Design review of a nanobody against the ribonuclease P protein

A phenylalanine on a strand, lying beside an arginine-rich helix, marked the binding site on the target, the ribonuclease P protein component from Alphaproteobacteria. Every structure and effect on binding described here was a computed estimate, and none was measured.

Target sequence: MPQRADFLRLQASGRKQVTPGFILQVAARPSDIPAGRQPRVGFTVTKKIGNAVIRNRVRRRLRSLAREILVPSARIDLDYVLIGRHDAVRRDYASMADDLRRALHRLKVQEPAGAT

Starting nanobody: QVQLQESGGGLVQPGGSLRLSCTASESIPIEFRNGWYRQISGKERELVARIRPDGGRPDYSDSVKGRFTITRDNTKNTVYLQMNSLKRGDTAVYYCNAVIQSPDLLVLIWGQGTQVTVSS

Co-folded model of the target and the binder:
Amino acid sequence: MPQRADFLRLQASGRKQVTPGFILQVAARPSDIPAGRQPRVGFTVTKKIGNAVIRNRVRRRLRSLAREILVPSARIDLDYVLIGRHDAVRRDYASMADDLRRALHRLKVQEPAGAT
Amino acid sequence: QVQLQESGGGLVQPGGSLRLSCTASESIPIEFRNGWYRQISGKERELVARIRPDGGRPDYSDSVKGRFTITRDNTKNTVYLQMNSLKRGDTAVYYCNAVIQSPDLLVLIWGQGTQVTVSS
């Protein structure tokens, strides 16, 4: 998990979208981190979600979503967090994928289409 | 901090071949995934090929299946993309990436890209 300072920065940004299975939060990288090609995607699944088996399942599903949808489109200047919600245990994967695509689009945090 | 350097891009005729290389500055953890993506002018970045940490079957996009092959040489910290039977539609900037995965974090590492141009 990112450091506590990263989590507070993500909360303070105000850039979030709530979906049935997760909350997406996004923030600019701190100025003291080199402008690099290393955006980060964090996952938070609290004990409120369920026992360890349930939390591990949610984490695995969120990681899978991030690898398929967020990795290709993540902007290099941003950090992302997916906060698990209970629906991620069983919600249809394709529906969660659509939720993430819409959330990224609404926040305008995808890498833009290639310029000419 | 891990850095990726692509090489091997260039100009090639339709039907030709190129081999792209992506070298990492440090040894890569076992949970590490490497992939090649491309960005065709005016389009979003798309997956081309991706390997598994354990050396299992790679993922290929339908548009390159049968023509492109991704391989990894861990002794050289290098991932290759062999591109055969190139078509004009393969013209793009090709990016290698690496994803360092842990339970609570993905770190996405991108190279700067290498241009591949398929033209007569």

In the starting model, the binder's CDR3 loop ran alongside that strand and formed backbone hydrogen bonds with target P39, V41 and F43. It also reached R59, R63 and R67 on the target helix, while the binder's framework met the surrounding loops. Each variant was made from the running best, initially this starting design.

1. P103W replaced a CDR3 proline whose backbone hydrogen-bonded to target R63. The predicted interaction with the target suffered badly, and the swap was dropped. No reliable pose emerged, so the cause was uncertain, but tryptophan may have been too bulky for this part of the loop.

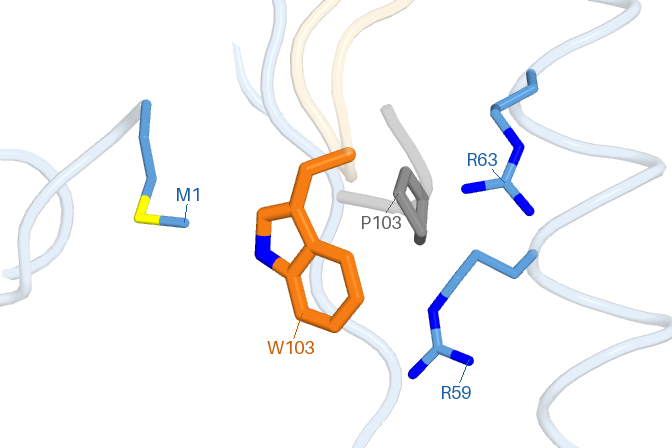
P103W near target M1, R59 and R63, with the old side chain gray, the new one orange and target residues blue. In every panel, a dashed line is a polar contact in that particular model; a bond that most other predictions lack is treated as absent in the text.

2. R50S removed a CDR2 arginine that formed a salt bridge with target E68. Relative to the running best, this variant was predicted to bind far worse, so arginine stayed. The binder could not be placed with confidence. A short, neutral serine presumably could not replace the charge pairing.

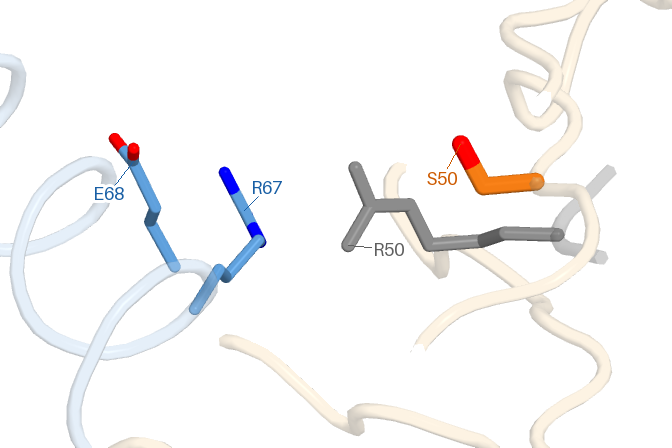
R50S beside target R67 and E68.

3. L108Y changed a CDR3 leucine that lay against target P39 and V71 and shared a backbone hydrogen bond with P39. The swap was predicted to be highly detrimental and was set aside. Its binding geometry was unresolved, though a large ring with a polar tip plausibly fitted this hydrophobic patch poorly.

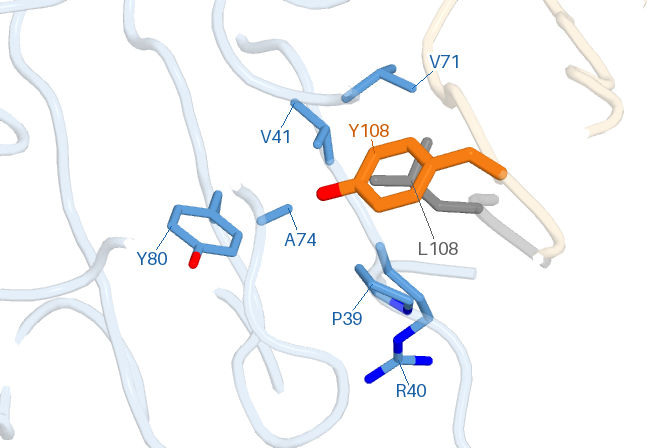
L108Y among target P39, R40, V41, V71, A74 and Y80.

4. L108K put lysine in place of the same leucine, next to target P39 and V71. The complex was expected to be much less stable, and leucine remained. No dependable pose was found. Burying a charge against nonpolar residues was the likely cost.

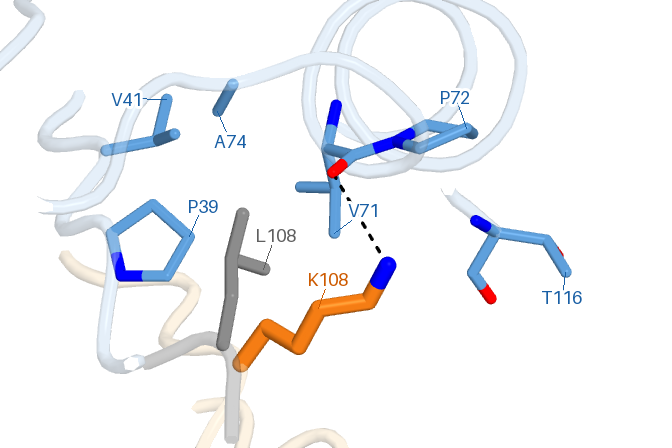
L108K with target P39, V41, V71, P72, A74 and T116.

5. I109N exchanged a CDR3 isoleucine that rested on target Q38. The running best was predicted to remain the better binder by far. The variant had no trustworthy pose, but the smaller, polar asparagine may have given up useful packing against the glutamine.

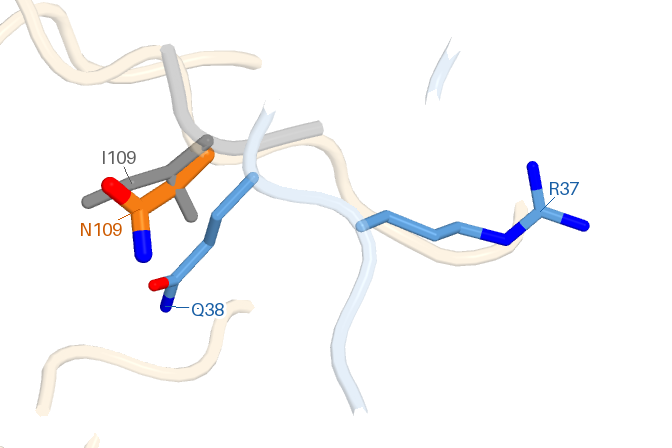
I109N next to target R37 and Q38.

6. I109T replaced that isoleucine on target Q38 with threonine, which is also branched near the backbone. The modelled interaction suffered heavily, and isoleucine was retained. Placement was again uncertain. Together, the two swaps suggested that this position needed nonpolar bulk, and that branching alone was insufficient.

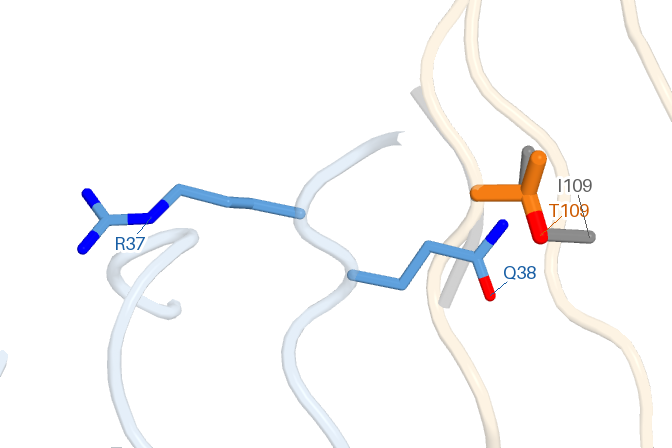
I109T next to target R37 and Q38.

7. L108I swapped the leucine touching target P39 and V71 for its isomer. This variant was predicted to bind better than the running best and took its place. Isoleucine kept the same packing and backbone bond, while binder R33 in CDR1 came to rest against target R67. The contacts did not clearly explain the gain, though a branched side chain that favors strand geometry may have steadied the backbone pairing.

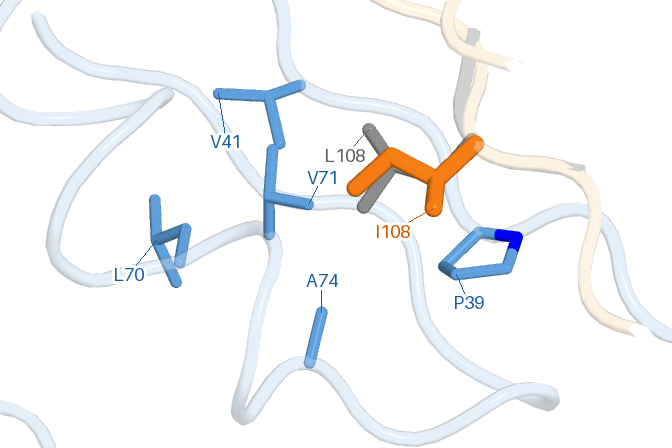
L108I among target P39, V41, L70, V71 and A74.

8. L105G stripped the side chain from a CDR3 leucine that contacted target M1 and P2. Applied to the L108I design, it was predicted to be severely detrimental and was not kept. No convincing pose resulted. Glycine probably both sacrificed packing at the target's N-terminus and loosened the loop.

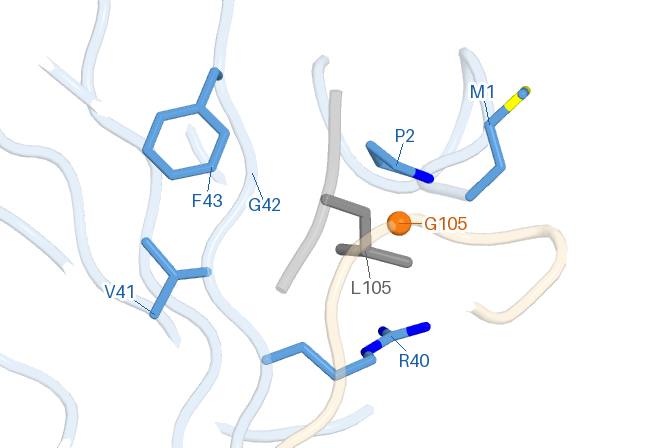
L105G laid onto the earlier design's pose, with target M1, P2 and R40 to F43.

9. D104E lengthened a CDR3 aspartate that had a backbone bond to target F43 and a salt bridge with target R59. The complex was expected to be about as stable as before, so aspartate stayed. Glutamate kept the backbone bond but not the bridge, and binder L106 lost contact with target A66. The bridge therefore seemed to contribute little.

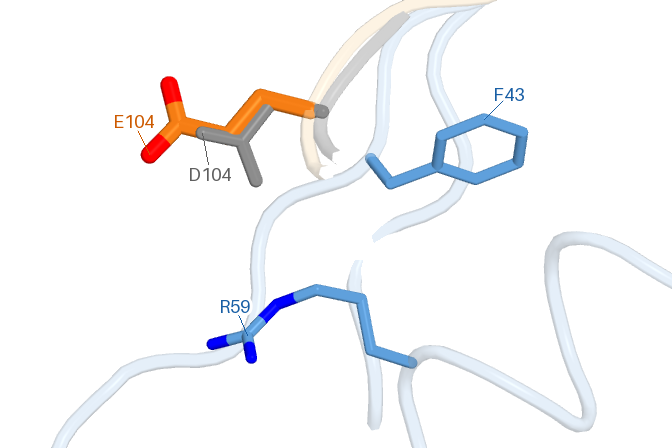
D104E beside target F43 and R59.

10. P103I returned to the proline whose backbone bonded to target R63. The variant was predicted to roughly match the running best and was not adopted. Isoleucine preserved that bond and added packing against target R59. The proline ring was apparently dispensable, which fitted size as the problem with tryptophan.

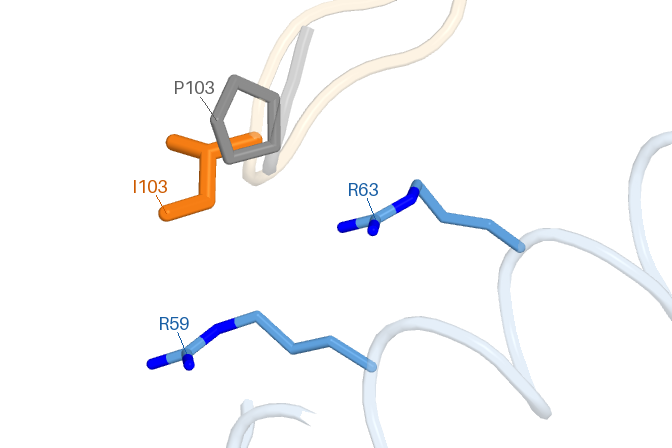
P103I near target R59 and R63.

11. L106F enlarged a CDR3 leucine that touched target F43 and A66 and paired its backbone with target V41. The predicted interaction benefited, and the swap joined L108I in the running best. Phenylalanine kept those contacts and also reached target R63 and R67, probably filling the space between strand and helix more completely. The backbone bond to R63 passed from binder P103 to S102, while binder Q101 and W110 lost their packing against target R63 and V71, respectively.

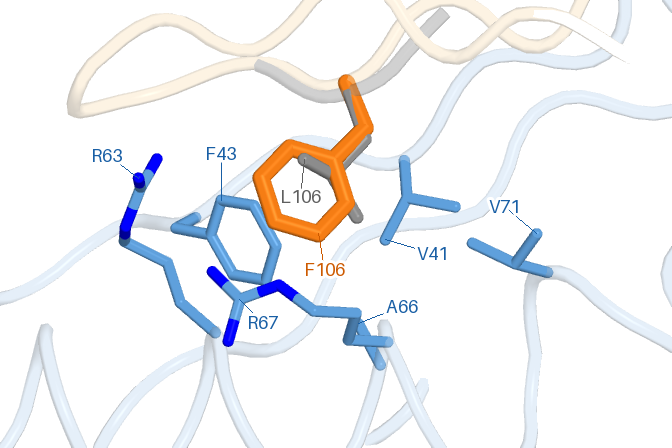
L106F among target V41, F43, R63, A66, R67 and V71.

12. D104E was repeated on L106F+L108I, where the aspartate had its backbone bond to target F43 but no salt bridge. The variant was expected to bind about as well as the running best, which stood. The bond persisted, consistent with a mainly backbone role. Binder S41 and W110 gained hydrogen bonds to target A115 and R37, and binder V107 lost contact with target Q38, to no evident net effect.

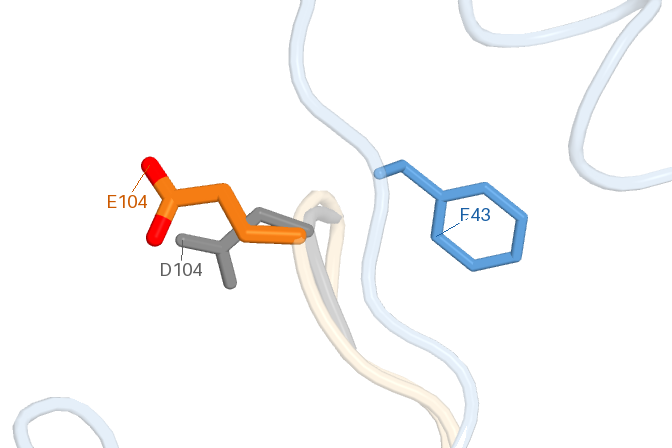
D104E beside target F43.

13. Q101E placed a negative charge where a CDR3 glutamine had hydrogen-bonded to target R67. The swap was predicted to be beneficial and was carried forward with L106F+L108I. Glutamate formed salt bridges with target R63 and R67 and lay against R67. Complementing both arginines with little change in shape likely outweighed the loss of a hydrogen bond from binder V2 to target Q38.

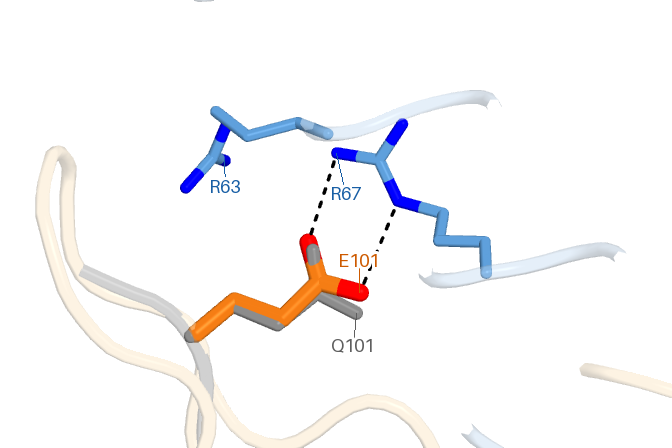
Q101E with target R63 and R67.

14. I108R replaced the isoleucine seated against target P39 and V71. The complex was expected to be far less stable, and the swap was discarded. Arginine kept the P39 contacts and added hydrogen bonds to the backbone of target Q38 and V71, but no longer packed against V71. The pose shifted, and binder Y37 and K43 lost contacts with target P72 and G114. As with lysine, a long, charged side chain seemed ill suited to this patch.

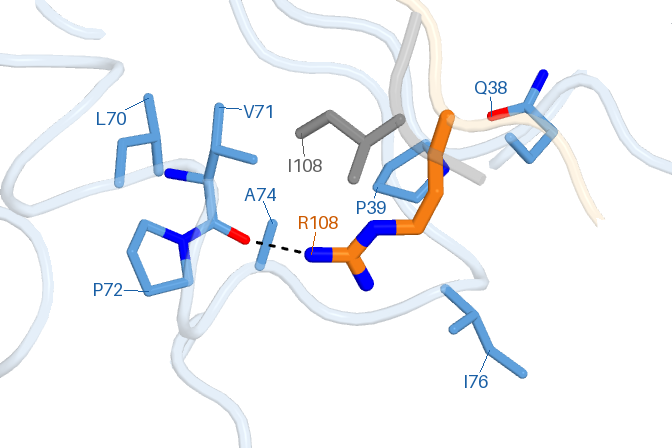
I108R among target Q38, P39, L70, V71, P72, A74 and I76.

15. F106Y added a hydroxyl to the ring lying against target F43, R63, A66 and R67. The variant was predicted to about equal the running best, so phenylalanine stayed. Tyrosine retained the packing and hydrogen-bonded to R67 and the backbone of R63. Those bonds may only have repaid the cost of taking the hydroxyl out of water.

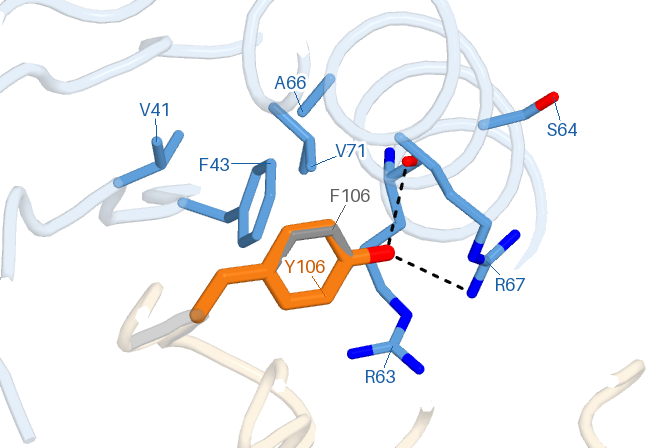
F106Y among target V41, F43, R63, S64, A66, R67 and V71.

16. F106D substituted a small acid for the same ring between target F43 and the helix. The computed interaction suffered greatly, and the ring was kept. Aspartate formed a salt bridge with target R63 but no longer reached A66 or R67, and binder E101 lost its own bridge to R63. The swap apparently surrendered packing merely to compete for an arginine that was already paired.

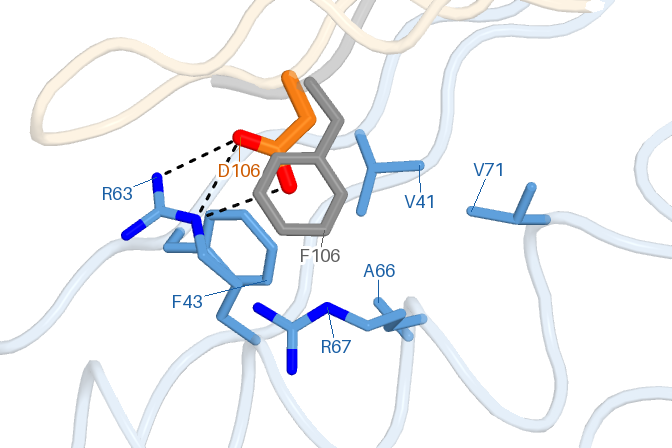
F106D among target V41, F43, R63, A66, R67 and V71.

17. S102R changed a CDR3 serine that bonded to target R63 through its backbone. Relative to the running best, it was predicted to bind about the same and was left out. That bond survived, and binder P103 regained its own to R63. The arginine side chain found no partner, which may explain why its charge was tolerated near a basic surface.

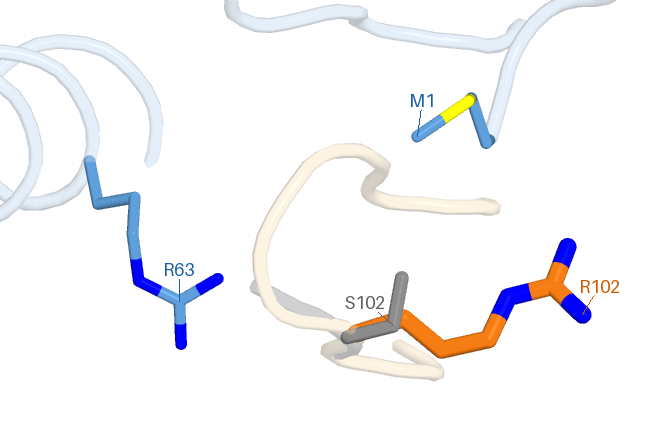
S102R near target M1 and R63.

18. E101D shortened the glutamate that bridged target R63 and R67 and rested against R67. The swap was predicted to be detrimental, and glutamate was retained. Aspartate made both salt bridges but lost the packing, suggesting that reach mattered here as well as charge.

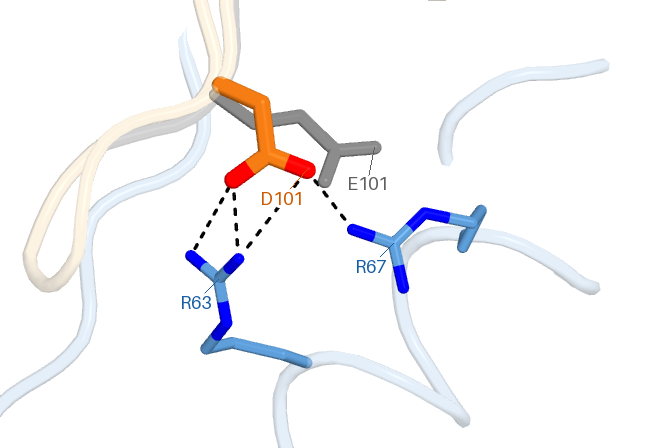
E101D with target R63 and R67.

The best design overall was Q101E+L106F+L108I. It was predicted to bind far better than the starting nanobody, although its interface was modelled with only moderate confidence.

Final nanobody: QVQLQESGGGLVQPGGSLRLSCTASESIPIEFRNGWYRQISGKERELVARIRPDGGRPDYSDSVKGRFTITRDNTKNTVYLQMNSLKRGDTAVYYCNAVIESPDLFVIIWGQGTQVTVSS

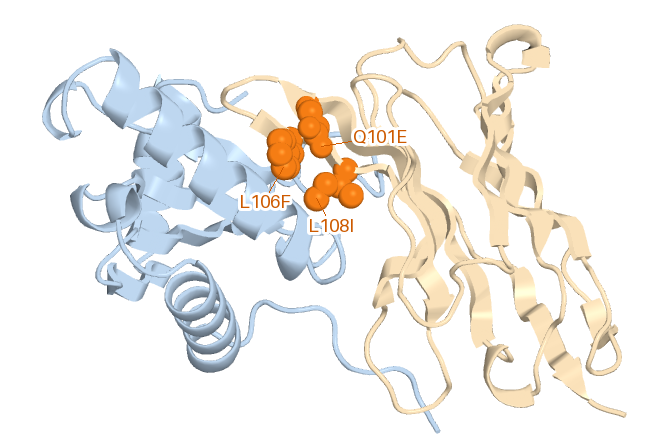
The final complex, with the target pale blue, the binder pale orange and the side chains of Q101E+L106F+L108I as orange spheres.

The predictions favored a CDR3 whose backbone at positions 104, 106 and 108 paired with target F43, V41 and P39. On that footing, binder position 106 did best with an aromatic ring between target F43 and the helix, either phenylalanine or tyrosine. Position 108 called for a compact aliphatic side chain against target P39 and V71, preferably isoleucine. Position 101 favored glutamate, long enough to pack against target R67 while pairing with both it and R63.

Binder L105 and I109 appeared worth keeping for their nonpolar contacts. Binder R50 also seemed best left alone, although its salt bridge was absent from the final model. Positions 102 to 104 accepted some swaps without predicted gain. The predictions argued against tryptophan at 103, glycine at 105, aspartate at 101 or 106, tyrosine or a positive charge at 108, and small polar residues at 109. On this target, new hydrogen bonds and salt bridges did not appear to make up for lost packing at 106 or 108.